Nanobody design against the Halorussus marinus DUF7344 domain-containing protein

The target is the DUF7344 domain-containing protein from Halorussus marinus, with the sequence: MPEYALADERADDVSAAFELLSSARRRGVLYAADRGTETSVEALAERIATWLGDPDASTVALSLRHTHLPKLADAGVVEYDSERGTVELTDGVSDLEPYLASISDSDAGRTSGRRASELNA

The starting nanobody, numbered sequentially along its chain, is: EVQLVESGGGLVQPGGSLRLSCAASDYLYKFNAIGWYRQAPGKGREFVAAIIGDGSTEYADSVKGRFTISRDNSKNTVYLQMNSLRAEDTAVYYCAAGRWTSSGYGYWGQGTQVTVSS

Backbone model:
Amino acid sequence: MPEYALADERADDVSAAFELLSSARRRGVLYAADRGTETSVEALAERIATWLGDPDASTVALSLRHTHLPKLADAGVVEYDSERGTVELTDGVSDLEPYLASISDSDAGRTSGRRASELNA
Amino acid sequence: EVQLVESGGGLVQPGGSLRLSCAASDYLYKFNAIGWYRQAPGKGREFVAAIIGDGSTEYADSVKGRFTISRDNSKNTVYLQMNSLRAEDTAVYYCAAGRWTSSGYGYWGQGTQVTVSS
Repeated sequence: MPEYALADERADDVSAAFELLSSARRRGVLYAADRGTETSVEALAERIATWLGDPDASTVALSLRHTHLPKLADAGVVEYDSERGTVELTDGVSDLEPYLASISDSDAGRTSGRRASELNA
Repeated sequence: EVQLVESGGGLVQPGGSLRLSCAASDYLYKFNAIGWYRQAPGKGREFVAAIIGDGSTEYADSVKGRFTISRDNSKNTVYLQMNSLRAEDTAVYYCAAGRWTSSGYGYWGQGTQVTVSS
């Protein structure tokens, strides 16, 4: 790790968090996966595709395997078993929670027009 | 597995106040809607109030101006402040949540009884 961490260590952490959260598909993983329970890549891909309105869950699954899950795993926020095709959130997600709480406006806009009273009870 | 646990129900006189809490076992950011339904004896469940993911709030007409929903993300908790309570508010109040990746409320608490009676 470079030893040039200046007074902006907080700023570097913020930049890393926003880079990690810049992808709707990576945010979708963090929305749909759980701690303490494994979820398959295929199930995540279907849920993410549904959320994003993308009819091709197979393409979402491919991007999860090749790009997004490795990146989230390298950041310590998921455990990704590529052999079994399973994903689990780790306690590392707590570092992202304040940013995710803040970002939800943009992701709510993707479902704009839905009233909470109109959801199936 | 997400669990929702309500608390704060009880017996109160008309015109009184109660504050309900709903503690979630996971982060609130996972929900595109979280809020409250209620069910009076012999009736179906009815919507009371909710917060959606962007922080905006919705209320049933019957509670507007009397009830306030709020949340504390650091505690994974949603609140319902109920003021000016009336006998018709008597019901079991349920916390309900829907995840971003679903079209409905898939998670429900056990309910907390609110009774408004002199």

All structures and binding effects described here are computed predictions, and none has been measured.

Trial 1 makes T101G in the binder's CDR3. The predicted bottom line is improved binding. T101 rests against target R47, whereas glycine keeps no lasting contact. Elsewhere, binder R71 gains a salt bridge to target D105, binder N73 meets target A101, and binder D54 loses its contact with the like-charged D105. Binder W100 also trades target S104 for A32. The benefit may come from a more flexible loop letting the interface settle differently. T101G is carried forward into the parent, the running best against which each trial is compared.

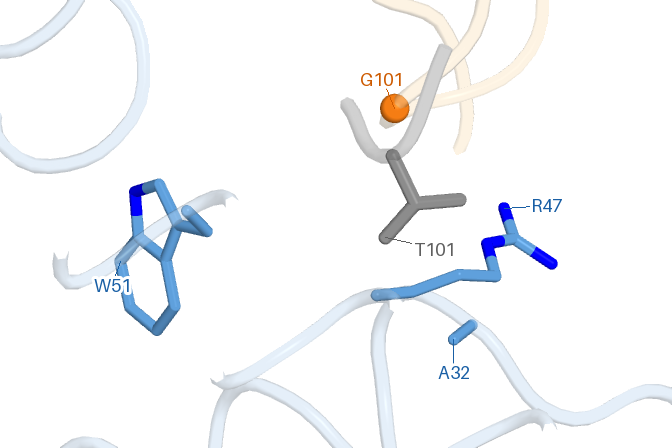
T101G near target A32, R47 and W51, with the old side chain in gray, the new one in orange and target residues in blue. In every panel, a dashed line is a polar contact in that particular model; the text follows the consensus of the predictions, so the two can differ.

Trial 2 makes G104R, also in CDR3. With this substitution, the target is expected to find the binder a looser partner. G104 only grazes target L119 and N120, and arginine lies against N120. That closer contact does not explain the decline, though the loop may need glycine's small size or backbone freedom here. The parent keeps G104.

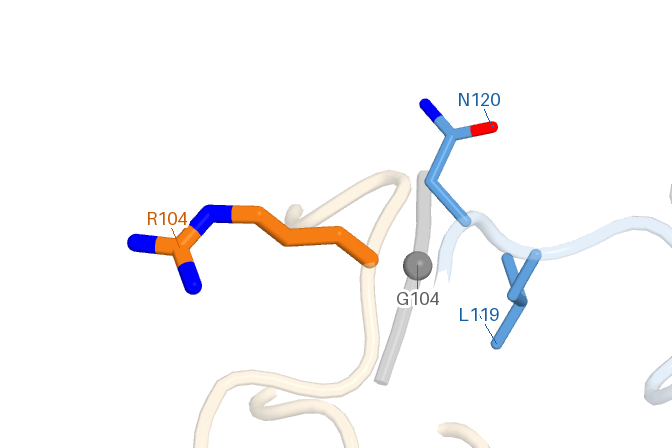
G104R with target L119 and N120.

Trial 3 makes I34V in CDR1. The short version is likely worse binding. Neither side chain holds a contact with the target. Binder F47 loses target A116, while binder Y29 gains packing with target L30 and binder D54 returns to target D105. The effect is presumably indirect, perhaps because the shorter side chain supports the loop less well. I34 stays.

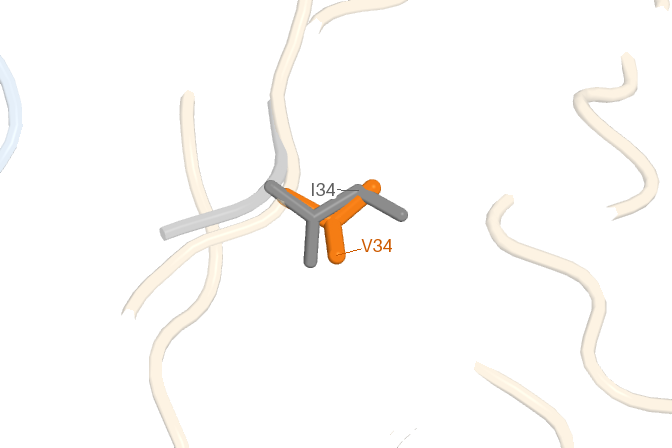
I34V, with no target residue close enough to be drawn.

Trial 4 combines Y27S in CDR1 with S103W in CDR3. The bottom line is much poorer predicted binding. In the parent, Y27 lies across target R35, V93, S94 and E97, and S103 makes a main-chain hydrogen bond with target N120. The variant cannot be placed reliably on the target. Losing the ring or crowding the target's C-terminal tail with tryptophan could each be responsible, and neither substitution is kept.

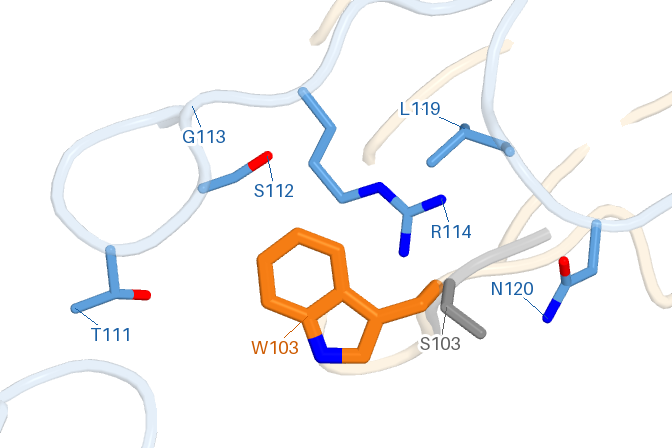
S103W with the target's T111 to R114 stretch, L119 and N120.

Trial 5 combines N32A in CDR1 with D54G in CDR2. The target is predicted to find this variant a tighter partner. N32 has no stable target contact, and alanine just brushes target A108. D54 sits at the edge of target D105, A108 and G109, while G54 hydrogen-bonds through its backbone to target S104. Binder W100 moves from target A32 and R47 to D107 and A108. Removing a negative charge beside an acidic helix is a plausible benefit, but the two substitutions cannot be credited separately. Both enter the parent.

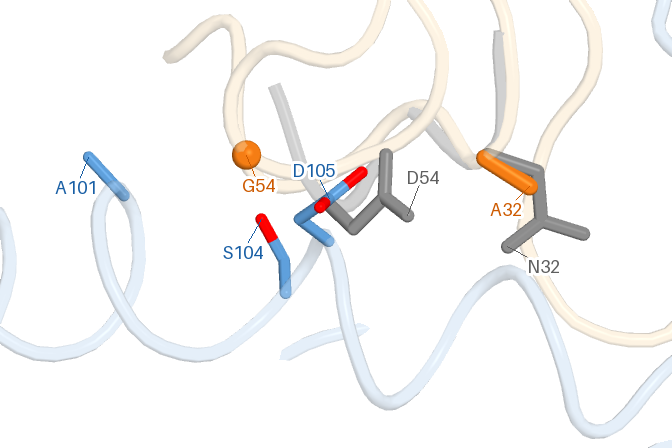
D54G and N32A near target A101, S104 and D105, with the old binder laid onto the new pose.

Trial 6 makes Y27Q in CDR1. In short, binding is likely worse. The tyrosine covers target R35, S94 and E97, of which glutamine reaches only E97. Binder Y29 and K30 pick up hydrogen bonds, but K30 loses its salt bridge to target D34. A broad, flat ring seems to suit this patch better than a flexible amide. The parent retains Y27.

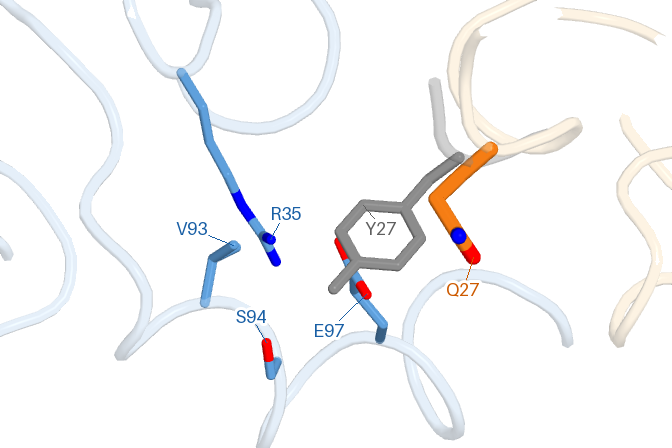
Y27Q with target R35, V93, S94 and E97.

Trial 7 combines E58S in CDR2 with Y105F in CDR3. The computed bottom line is far poorer binding. E58 forms a salt bridge with target R115 and hydrogen-bonds to the backbone of A116 and S117, all of which serine gives up. F105 still touches target L119 but lacks the tyrosine's hydrogen bonds to the backbone of A116 and N120. Binder framework residues Y37 and W108 also lose target A121. Both substitutions remove polar links to the tail, so either could account for the drop, and both are discarded.

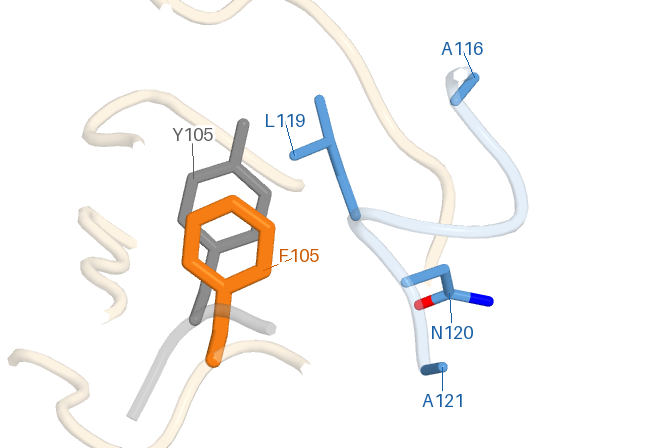
Y105F with target A116, L119, N120 and A121.

Trial 8 combines D26M and Y29I in CDR1. The target is expected to find this a much looser partner. D26 sits near the like-charged target D34, while Y29 hydrogen-bonds to the backbone of target L30 and nestles against Y31, E97 and L100. No dependable binding arrangement emerges for the variant. Methionine should remove a repulsion, which makes the lost tyrosine the more natural suspect, but this pair alone cannot settle it. The parent is unchanged.

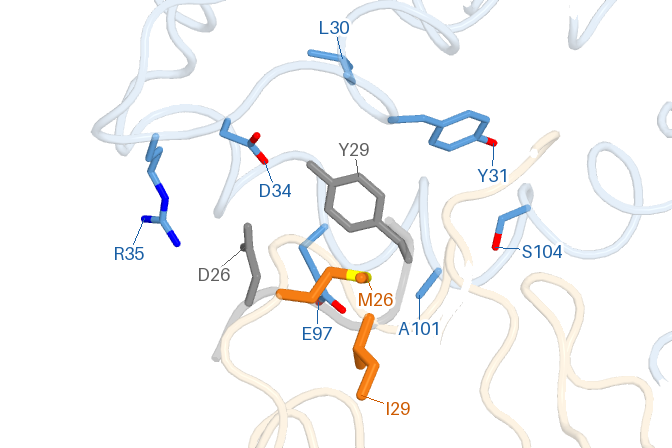
Y29I and D26M near target L30, Y31, D34, R35 and E97, with the variant laid onto the earlier design's pose.

Trial 9 makes K30R in CDR1. The short version is a likely weakening of binding. K30 pairs with target D34 and hydrogen-bonds to the backbone of target A33. Arginine keeps the latter bond, adds bonds to the backbone of target L30 and Y31, and touches L89, but the salt bridge is gone. Binder R99 also loses its bond to the Y31 backbone. Where the positive charge lands seems to matter more than the extra hydrogen bonds. K30 stays.

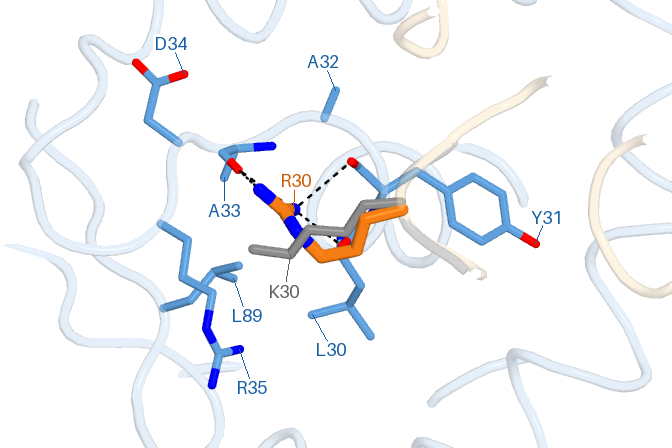
K30R with the target's L30 to R35 stretch and L89.

Trial 10 makes Y29F in CDR1. The bottom line is a large predicted loss of binding. Phenylalanine retains the ring that lies against target Y31, E97 and L100 in the parent, yet the variant has no trustworthy placement. Since only the hydroxyl is removed, its hydrogen bond to the target's L30 backbone appears to be an anchor. Losing it could also explain the result for D26M/Y29I. The parent keeps Y29.

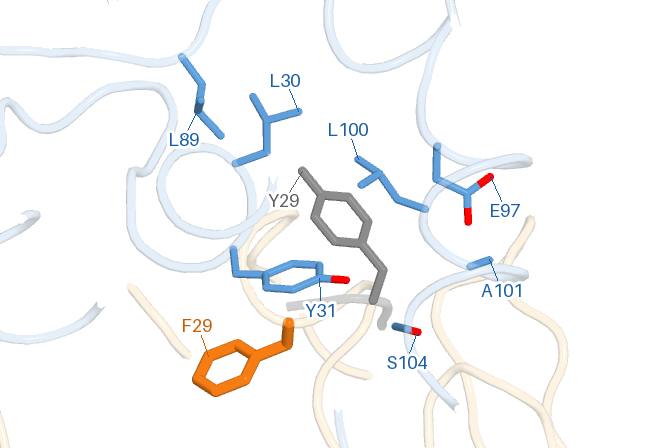
Y29F near target L30, Y31, E97 and L100, with the variant laid onto the earlier design's pose.

Trial 11 makes Y105V in CDR3. As modelled, the target finds this binder a far looser partner. Valine still meets target L119, but the hydrogen bonds to A116 and N120 disappear and the binder shifts on the target. Its framework contacts with the tail rearrange, and even the distant salt bridge between binder K30 and target D34 breaks. A hydrophobic contact alone seems insufficient here, so Y105 remains.

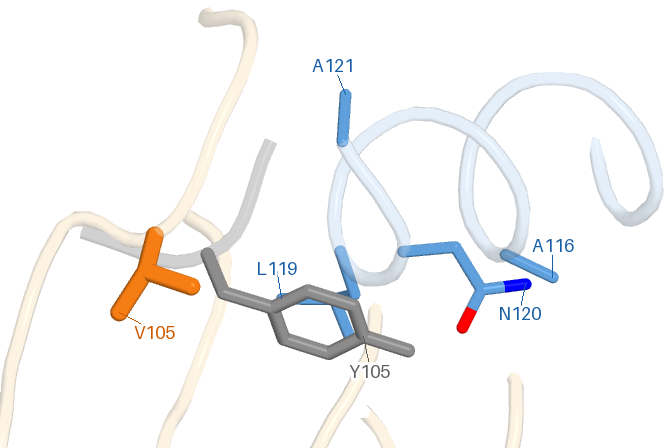
Y105V with target A116, L119, N120 and A121.

Trial 12 makes G98A at the base of CDR3. The short version is likely better binding. Glycine has no persistent target contact, and the added methyl group lightly touches target L119. So small a contact explains little by itself, though alanine may fill a gap beside the leucine or steady the loop. G98A joins the parent.

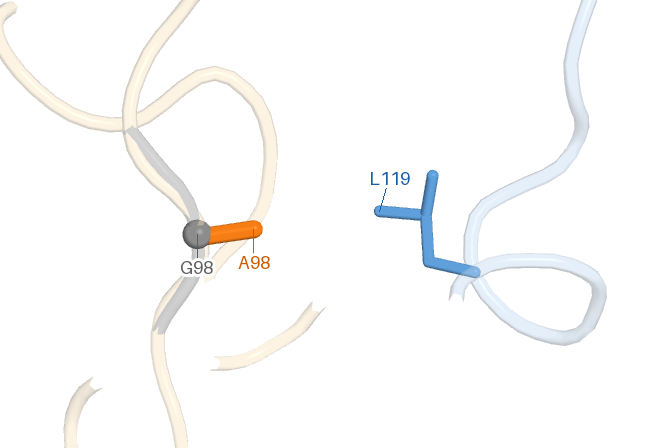
G98A with target L119.

Trial 13 makes S56N in CDR2. The predicted bottom line is that binding is essentially unaffected. S56 hydrogen-bonds to target D105 through both its backbone and its side chain, and asparagine keeps only the side-chain bond. Either small polar residue appears to serve beside this aspartate. With nothing gained, the parent keeps S56.

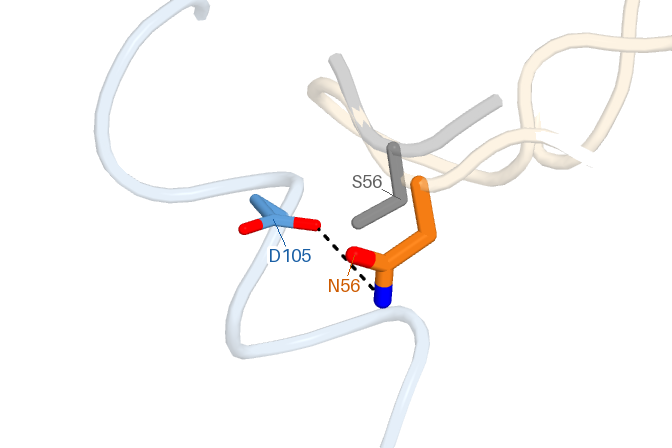
S56N with target D105.

Trial 14 makes Y105H in CDR3. The target is expected to find the result a much looser partner. Histidine holds none of the tyrosine's contacts with target A116, L119 and N120. Binder S103 also loses its hydrogen bonds to N120, and binder Y37 loses target A121. The smaller, more polar ring probably cannot both cover the leucine and reach the A116 backbone, leaving the tail poorly held. The substitution is dropped.

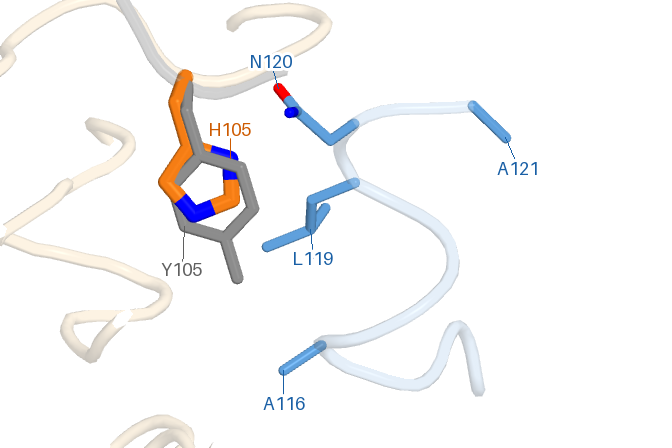
Y105H with target A116, L119, N120 and A121.

Trial 15 makes A33G in CDR1. In brief, binding is likely far worse. The binder's alanine skims target A116 and L119, and glycine loses even that. The drop is larger than such faint contacts would suggest, so an empty space or a less stable backbone may contribute. Glycine is not adopted.

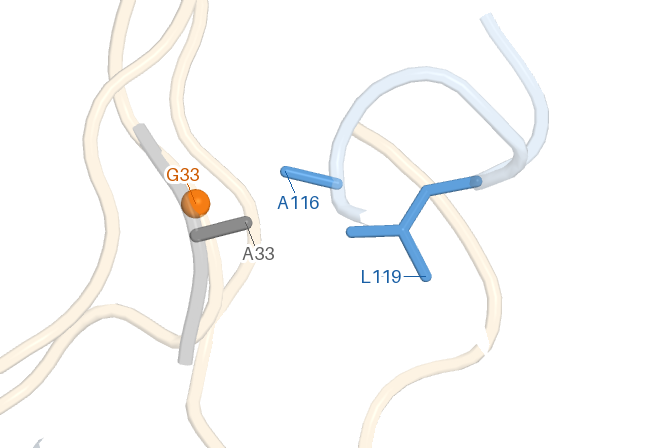
A33G with target A116 and L119.

Trial 16 combines Y27I in CDR1 with Y105N in CDR3. The bottom line is much poorer binding in the prediction. The pair removes the ring lying on target R35, S94 and E97 along with the one holding A116, L119 and N120, and the variant finds no convincing position on the target. Their shares cannot be separated, although the result fits the earlier single substitutions at both sites. Both tyrosines stay.

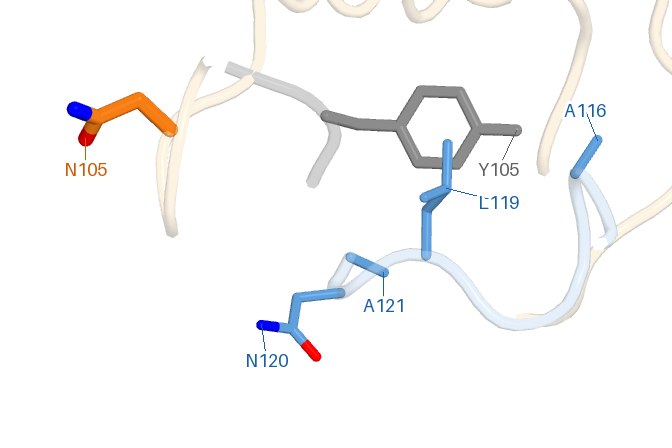
Y105N near target A116, L119, N120 and A121, with the variant laid onto the earlier design's pose.

Trial 17 makes A33Y in CDR1. With it, the target is predicted to find the binder a tighter partner. Where alanine only skims target A116 and L119, the tyrosine ring sits against both, and its hydroxyl hydrogen-bonds to the backbone of target R114. Together with A33G, this suggests a space beside the tail that rewards filling. A33Y is carried forward.

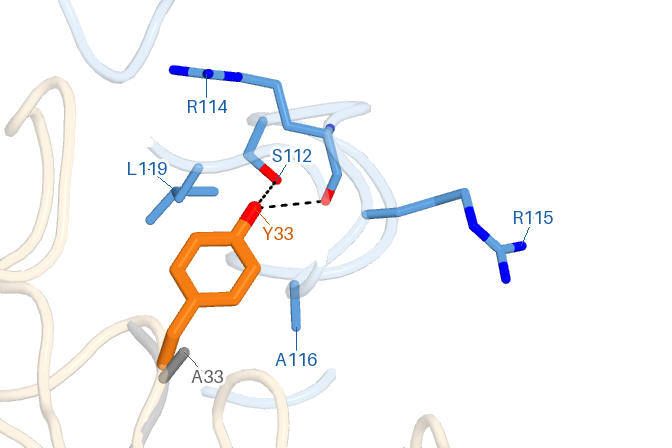
A33Y with target S112, R114, R115, A116 and L119.

The best design carries N32A/A33Y/D54G/G98A/T101G, has a confidently modelled interface and is predicted to bind far better than the start: EVQLVESGGGLVQPGGSLRLSCAASDYLYKFAYIGWYRQAPGKGREFVAAIIGGGSTEYADSVKGRFTISRDNSKNTVYLQMNSLRAEDTAVYYCAAARWGSSGYGYWGQGTQVTVSS

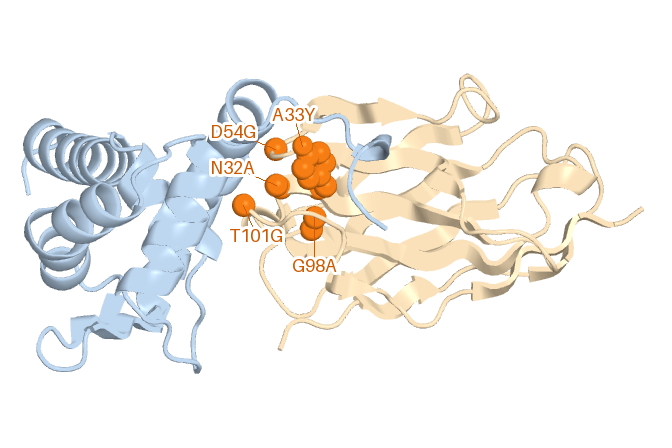
The whole final complex, with the target in pale blue, the binder in pale orange and side chains that differ from the start as orange spheres.

The predictions favor a binder that holds two regions of this target. Around target L30 to R35 and S94 to L100, they favor the ring of binder Y27, the hydroxyl of Y29, and K30 paired with target D34. Binder R99 also pairs with D34, and W100 lies against target Y31, W51 and the S104 to A108 stretch, though neither is varied here. Along the target's tail, R114 to A121, they favor tyrosines at binder positions 33 and 105, each covering L119 while hydrogen-bonding to the target backbone. Binder E58, S103 and framework residues Y37, F47 and W108 complete that grip, but their individual importance is untested.

Elsewhere in the binder, the predictions favor small residues: A98, G101, G104, A32 and G54 as a pair, and serine or asparagine at 56 facing target D105. They argue against replacing Y27, Y29 or Y105, stripping the side chain from position 33, or putting arginine at 104. Even conservative substitutions such as Y29F, K30R and I34V carry a predicted cost.